A valine near the start of a helix, ringed by tyrosine, serine and tryptophan from a nanobody, marks this binding site on a response regulatory domain-containing protein from Bacillota.

Target sequence: MAKILIAEDEEVLRMLLVDTLEDEGHELDEAADGQEAINQIMENDYDLILLDYMMPLFTGLEVIEQVRKVPEKAGVKIMMVSAKSQQSDKERVLQSGADYFVAKPYSPLDIVQRIEDILNEES

Starting nanobody: EVQLVESGGGLVQPGGSLTLSCAASGFTDSDPDFAWYRQAPGKKRELVAYITYGGEQVYMKSVKGRFTISRDNAKNSVYLQMNSLRAEDTAVYYCAAVFYDIIRSYWGQGTLVTVSS

All structures and effects described here come from computation, and none has been measured in an experiment. Residues are numbered sequentially along each chain, not by an antibody scheme. Each design makes one edit to the incumbent, the best binder so far, and is compared with it.

Problem: What does T52E, in CDR2, do to the starting nanobody?

Solution: Predicted binding is about the same, so the start remains the incumbent. Like threonine, the glutamate rests against target L109. It adds a hydrogen bond to target S107 but brings its negative charge near target D110, and the two effects may cancel.

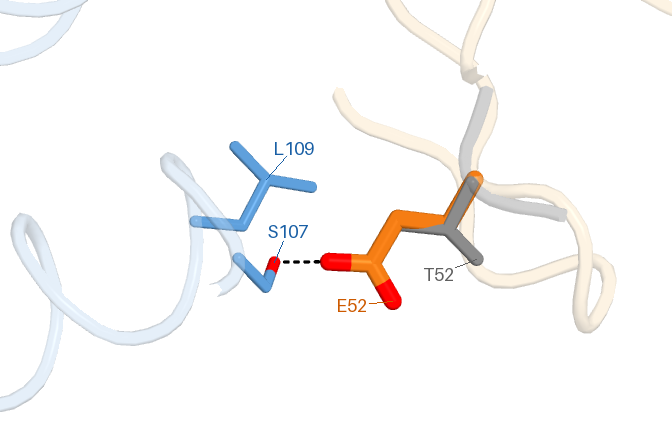
T52E beside target S107 and L109, with the old side chain in gray, the new one in orange and target residues in blue. These views use one predicted model apiece and draw its polar contacts as dashes; the text goes by what most predictions agree on, which may be fewer bonds.

Problem: How does the binder respond to V58A, also in CDR2?

Solution: The predicted effect is neutral, and valine stays. Alanine still reaches target L109, which suggests that the extra methyl groups of valine contribute little there.

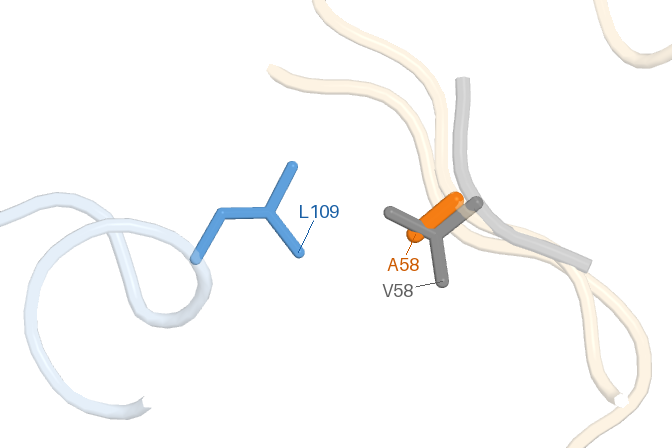
V58A next to target L109.

Problem: What follows when S105R puts a long, positive side chain into CDR3?

Solution: This design is far less likely to bind, by the model, and is set aside. Serine hydrogen-bonds to target E10 and lies against target V12. Arginine might seem a natural partner for the glutamate, but the complex can no longer be placed reliably. Crowding is a possible cause.

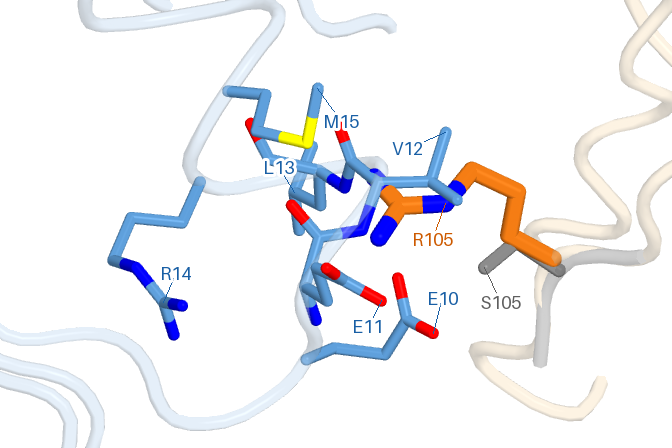
S105R laid onto the incumbent's pose, with target residues E10 through M15.

Problem: How does S105N, a neutral amide at the same position, compare with the incumbent?

Solution: It is predicted to bind much more weakly, so serine is kept. No dependable binding arrangement emerges. Asparagine can form hydrogen bonds, but its size and geometry may not suit the space that serine occupies beside target E10 and V12.

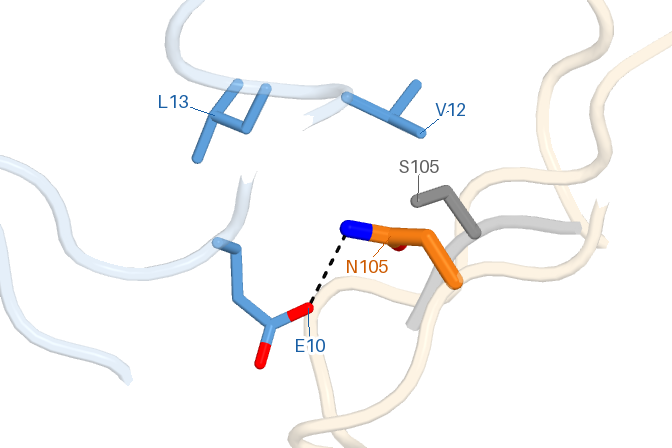
S105N with target E10, V12 and L13.

Problem: What is the effect of an aromatic ring in CDR2, through V58Y?

Solution: The predicted effect is positive, and this design becomes the incumbent. Valine touches only target L109. Tyrosine keeps that contact, extends to target T20 and hydrogen-bonds to target D23, while binder M60 gives up its own contact with T20. A ring tipped with a hydroxyl seems well suited to spanning the leucine on one helix and the polar residues on its neighbour.

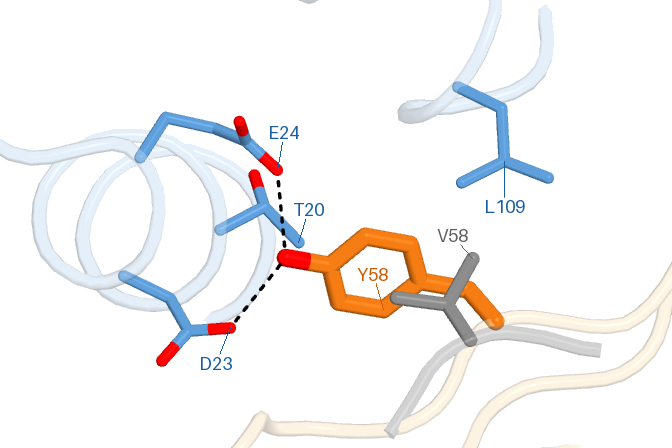
V58Y among target T20, D23, E24 and L109.

Problem: What happens when Y50K exchanges a CDR2 ring for a flexible, charged chain?

Solution: Binding is predicted to be far weaker, and the edit is dropped. The tyrosine covers a nonpolar patch made of target L16, P108 and L109. With lysine the model finds no trustworthy placement, plausibly because burying a charge on that patch is costly.

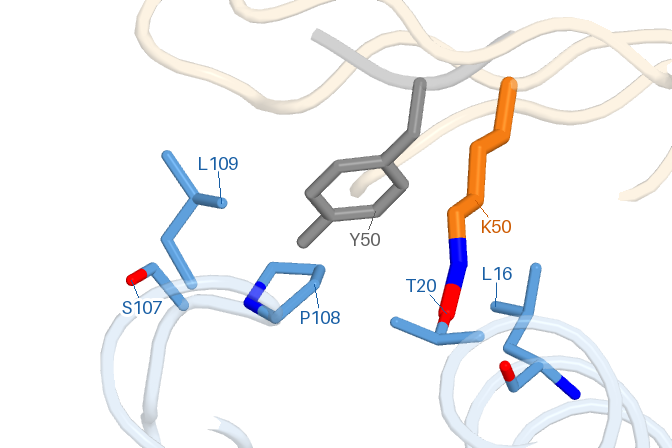
Y50K facing target L16, T20, S107, P108 and L109.

Problem: S105T adds a methyl group to the CDR3 serine. How does this design fare?

Solution: The predicted effect is strongly negative, and the incumbent stands. Threonine retains a hydroxyl that could serve target E10, but the modelled complex is too uncertain to show whether that bond or the contact with target V12 survives. The contacts do not explain so large a drop.

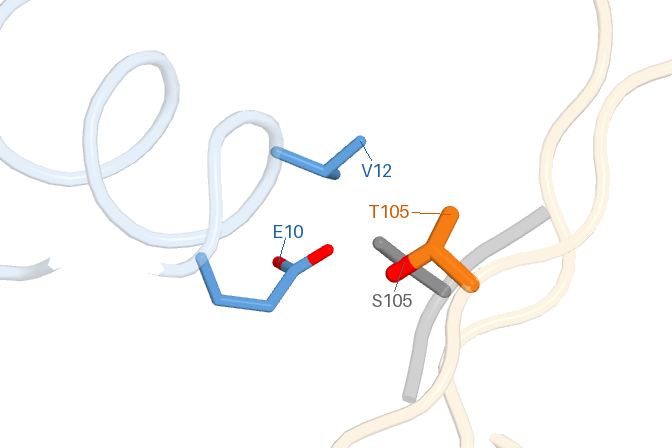
S105T beside target E10 and V12.

Problem: What does Y58Q, an amide in place of the CDR2 ring, do?

Solution: By the model, the design is much less likely to bind, so tyrosine remains. The ring lies across target T20 and L109 and bonds to target D23, whereas the glutamine design has no reliable pose. Since valine and alanine both fit here, the position may need some nonpolar character next to L109.

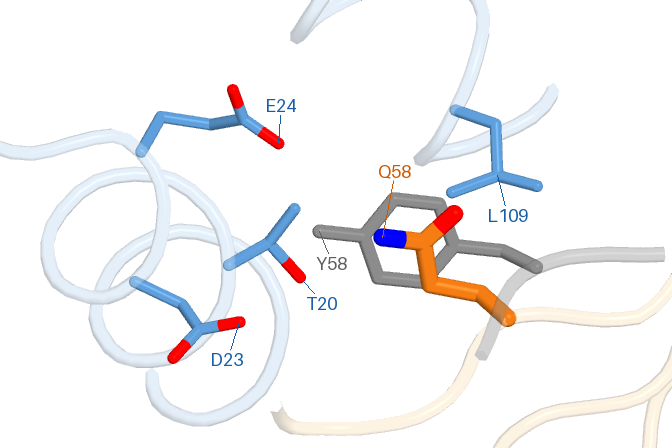
Y58Q with target T20, D23, E24 and L109.

Problem: What comes of I103N, which makes a nonpolar CDR3 residue polar?

Solution: The design is predicted to bind more tightly and takes over as the incumbent, carrying V58Y/I103N. Isoleucine leans on target A83 and K104. Asparagine instead hydrogen-bonds to K104, and binder W107 gains a contact with target E11. The benefit could come from the new bond or from removing a greasy side chain from a charged neighbourhood.

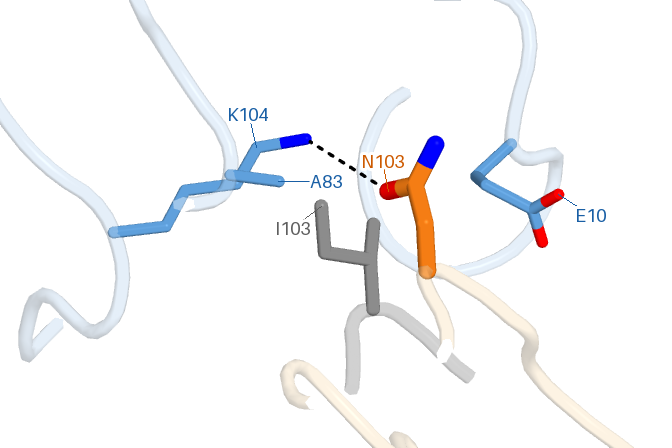
I103N near target E10, A83 and K104.

Problem: D31T removes a negative charge from CDR1. What is the result?

Solution: Predicted binding hardly moves, and the edit is not kept. Neither aspartate nor threonine makes a lasting contact with the target. Binder W107 loses its contact with target E11, at no evident cost.

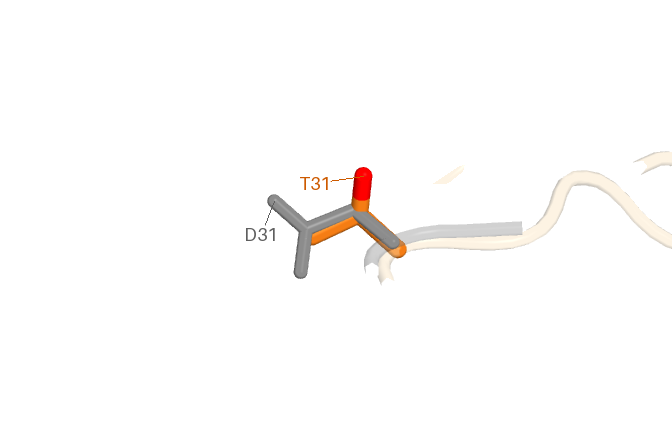
D31T, with no target residue close enough to be drawn.

Problem: What happens when S105A takes the hydroxyl off the CDR3 serine?

Solution: The design is about as likely to bind as the incumbent, by the model, and serine stays. Alanine still touches target V12, but the side-chain and backbone hydrogen bonds to target E10 are gone. Elsewhere, binder Y58 gains a bond to target E24, while binder Y37, V98 and W107 lose links to target L16, V12 and E11, respectively. The bonds to E10 appear dispensable in this design, so small size may matter more than the hydroxyl.

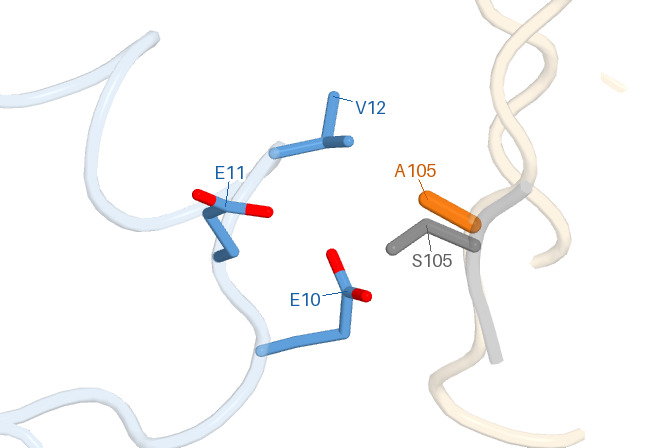
S105A with target E10, E11 and V12.

Problem: How does the neighbouring CDR3 edit R104N affect the binder?

Solution: It makes no clear difference to predicted binding, and arginine is retained. Both residues only graze target E10, which probably leaves little to gain or lose. The contact between binder W107 and target E11 again disappears.

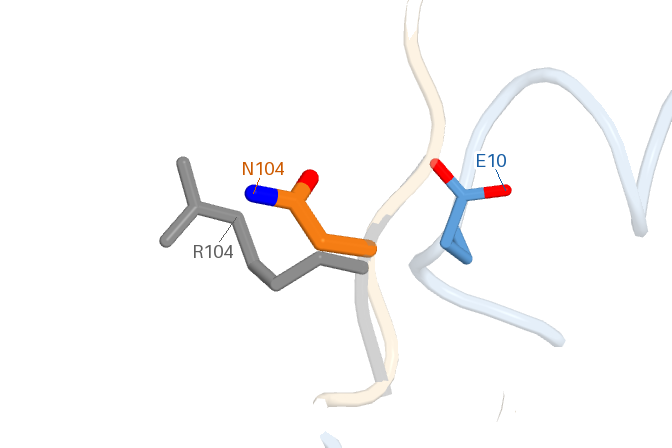
R104N near target E10.

Problem: What does a larger ring system in CDR3, Y100W, do?

Solution: The model makes this design more likely to bind, and V58Y/I103N/Y100W is the new incumbent. Tyrosine sits against target L13, K104 and P105. Tryptophan holds those contacts and also reaches target Y106, although binder V98 loses touch with target V12. The broader ring presumably covers more of the surface where this target loop meets the helix.

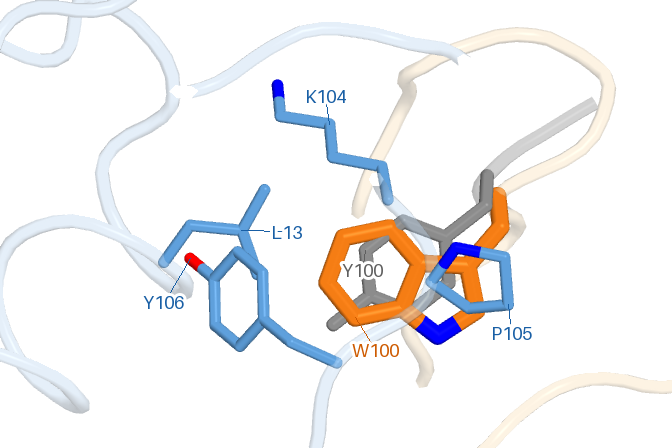
Y100W against target L13, K104, P105 and Y106.

Problem: What is the outcome of placing a proline in CDR2 with Y50P?

Solution: The predicted effect is neutral, and the incumbent keeps its tyrosine. Proline meets target L16 and P108 just as tyrosine now does, though binder Y37 loses its hydrogen bond to the L16 backbone. Taken with Y50K, this suggests that the position needs a nonpolar surface but not necessarily an aromatic one.

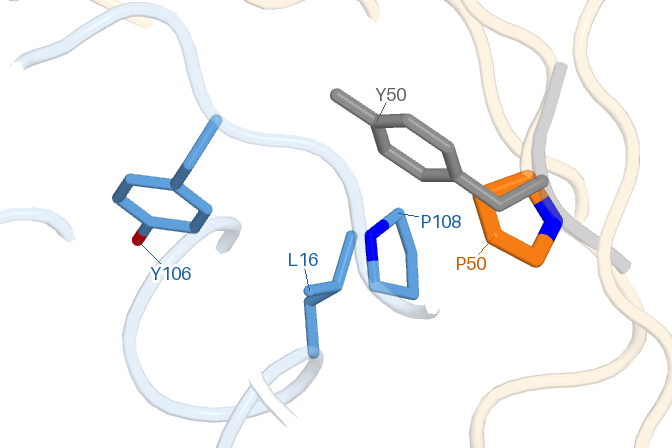
Y50P with target L16, Y106 and P108.

Problem: How does the design fare with T52F, a phenyl ring in CDR2?

Solution: It is predicted to bind far more weakly and is discarded. In the incumbent, threonine only brushes target S107. Phenylalanine presses on target Y106, S107 and P108, and binder V98 regains target V12. However, binder Y50 loses target P108, and binder E56 loses both its bond to target S107 and its contact with target L109. The ring seems to win its contacts by displacing its neighbours.

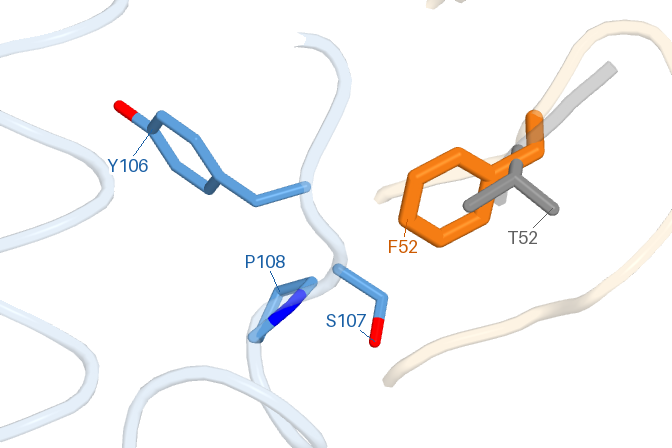
T52F beside target Y106, S107 and P108.

Problem: What follows from W100R, which gives this CDR3 position a positive charge?

Solution: The predicted effect is large and negative, so tryptophan stays. Arginine still touches target P105 and Y106 and bonds to the Y106 backbone, but it lets go of target L13 and K104. A new salt bridge from binder K44 to target E22 does not compensate, nor do added contacts by binder V98 and N103. Lost nonpolar cover is a likely cause, perhaps compounded by a like charge near target K104.

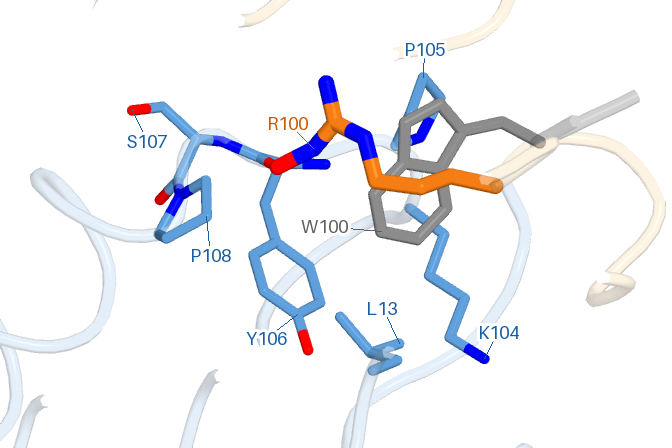
W100R with target L13 and residues K104 through P108.

Problem: What does S105T do now that the incumbent's CDR3 carries I103N/Y100W?

Solution: Predicted binding is essentially unchanged, and serine is kept. Threonine preserves the backbone and side-chain hydrogen bonds to target E10 and nestles against target E10, V12 and L13. The same edit is strongly unfavourable in the earlier design, so the altered CDR3 may accommodate it better, although neither intervening edit can be singled out.

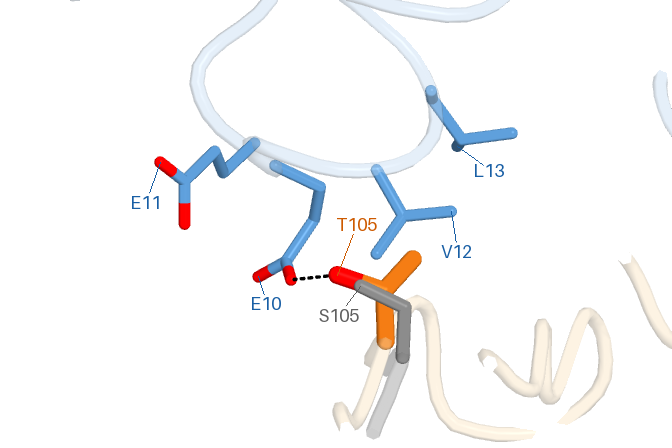
S105T among target E10, E11, V12 and L13.

Problem: R104F trades a CDR3 charge for an aromatic ring. What is the effect?

Solution: By the model, binding is about equally likely, and the incumbent holds. Arginine now forms a salt bridge with target E10, which phenylalanine scarcely reaches. The bridge appears to be worth little, as is often true when water competes for the charges.

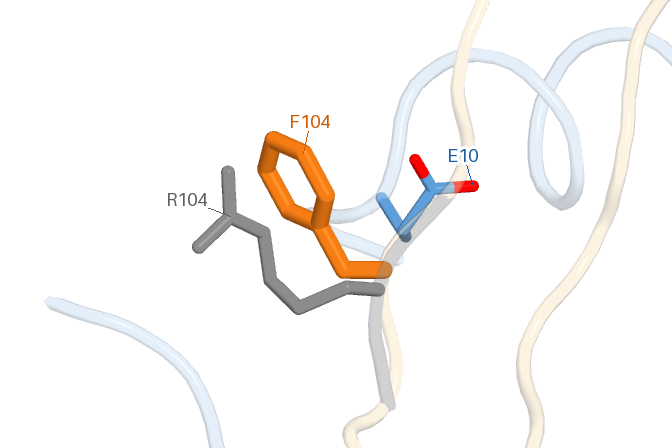
R104F next to target E10.

Problem: What happens when N103G removes a CDR3 side chain altogether?

Solution: The design is predicted to bind about as tightly as the incumbent, and asparagine remains. Glycine loses the hydrogen bond to target K104 and only skims target E10, while binder K44 gains a salt bridge with target E22. Unless that bridge makes up the difference, the benefit of I103N may owe more to losing isoleucine than to gaining a bond.

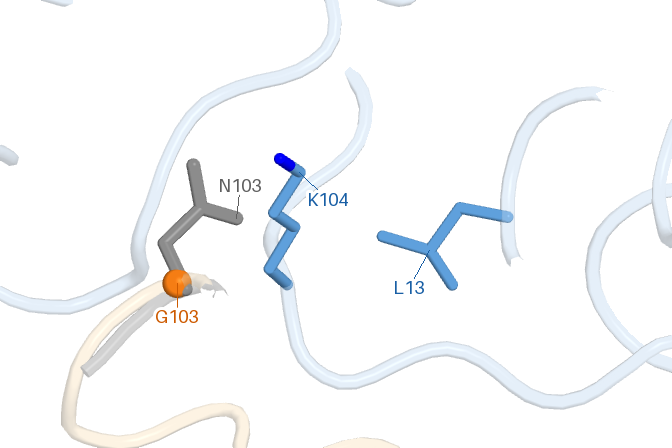
N103G with target L13 and K104.

The best design overall is V58Y/I103N/Y100W. It is predicted to bind far more tightly than the start, and its interface is modelled with confidence.

Final sequence: EVQLVESGGGLVQPGGSLTLSCAASGFTDSDPDFAWYRQAPGKKRELVAYITYGGEQYYMKSVKGRFTISRDNAKNSVYLQMNSLRAEDTAVYYCAAVFWDINRSYWGQGTLVTVSS

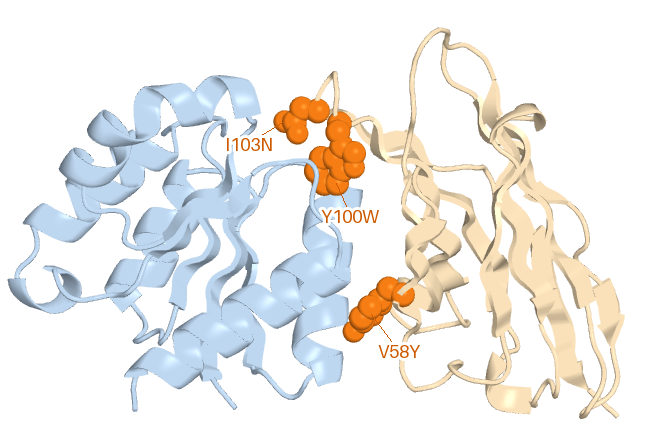
The whole final complex, with the target in pale blue, the binder in pale orange and the side chains of V58Y/I103N/Y100W as orange spheres.

The predictions favor a binder that covers the target's nonpolar strip, from V12, L13, M15 and L16 across to P105, P108 and L109, and meets its charged rim with polar groups. The nanobody framework supplies much of this cover. Binder Y37, R45, L47 and W107 lie along the helix from target E11 to D19, and binder M60 and K61 meet target D23. These positions are not varied, so their importance is inferred from contacts alone.

In the binder's loops, the predictions favor a broad aromatic side chain at position 100, where tryptophan spans target L13 and the K104 to Y106 loop. They favor tyrosine at 58, with its ring on target T20, P108 and L109 and its hydroxyl toward target D23 or E24. Binder position 50 suits a side chain with a nonpolar face, whether tyrosine or proline, and 103 suits asparagine or glycine over isoleucine. Position 105 is best kept small: serine is the safest choice, alanine is tolerated where tried, and threonine depends on the surrounding sequence. Binder positions 31 and 104 are indifferent to the edits tried.

The edits to avoid, by the model, are a positive charge at binder position 50 or 100, glutamine at 58, arginine or asparagine at 105, and a bulky ring at 52. An added contact or hydrogen bond does not by itself improve predicted binding, so each edit is best judged together with what its neighbours lose.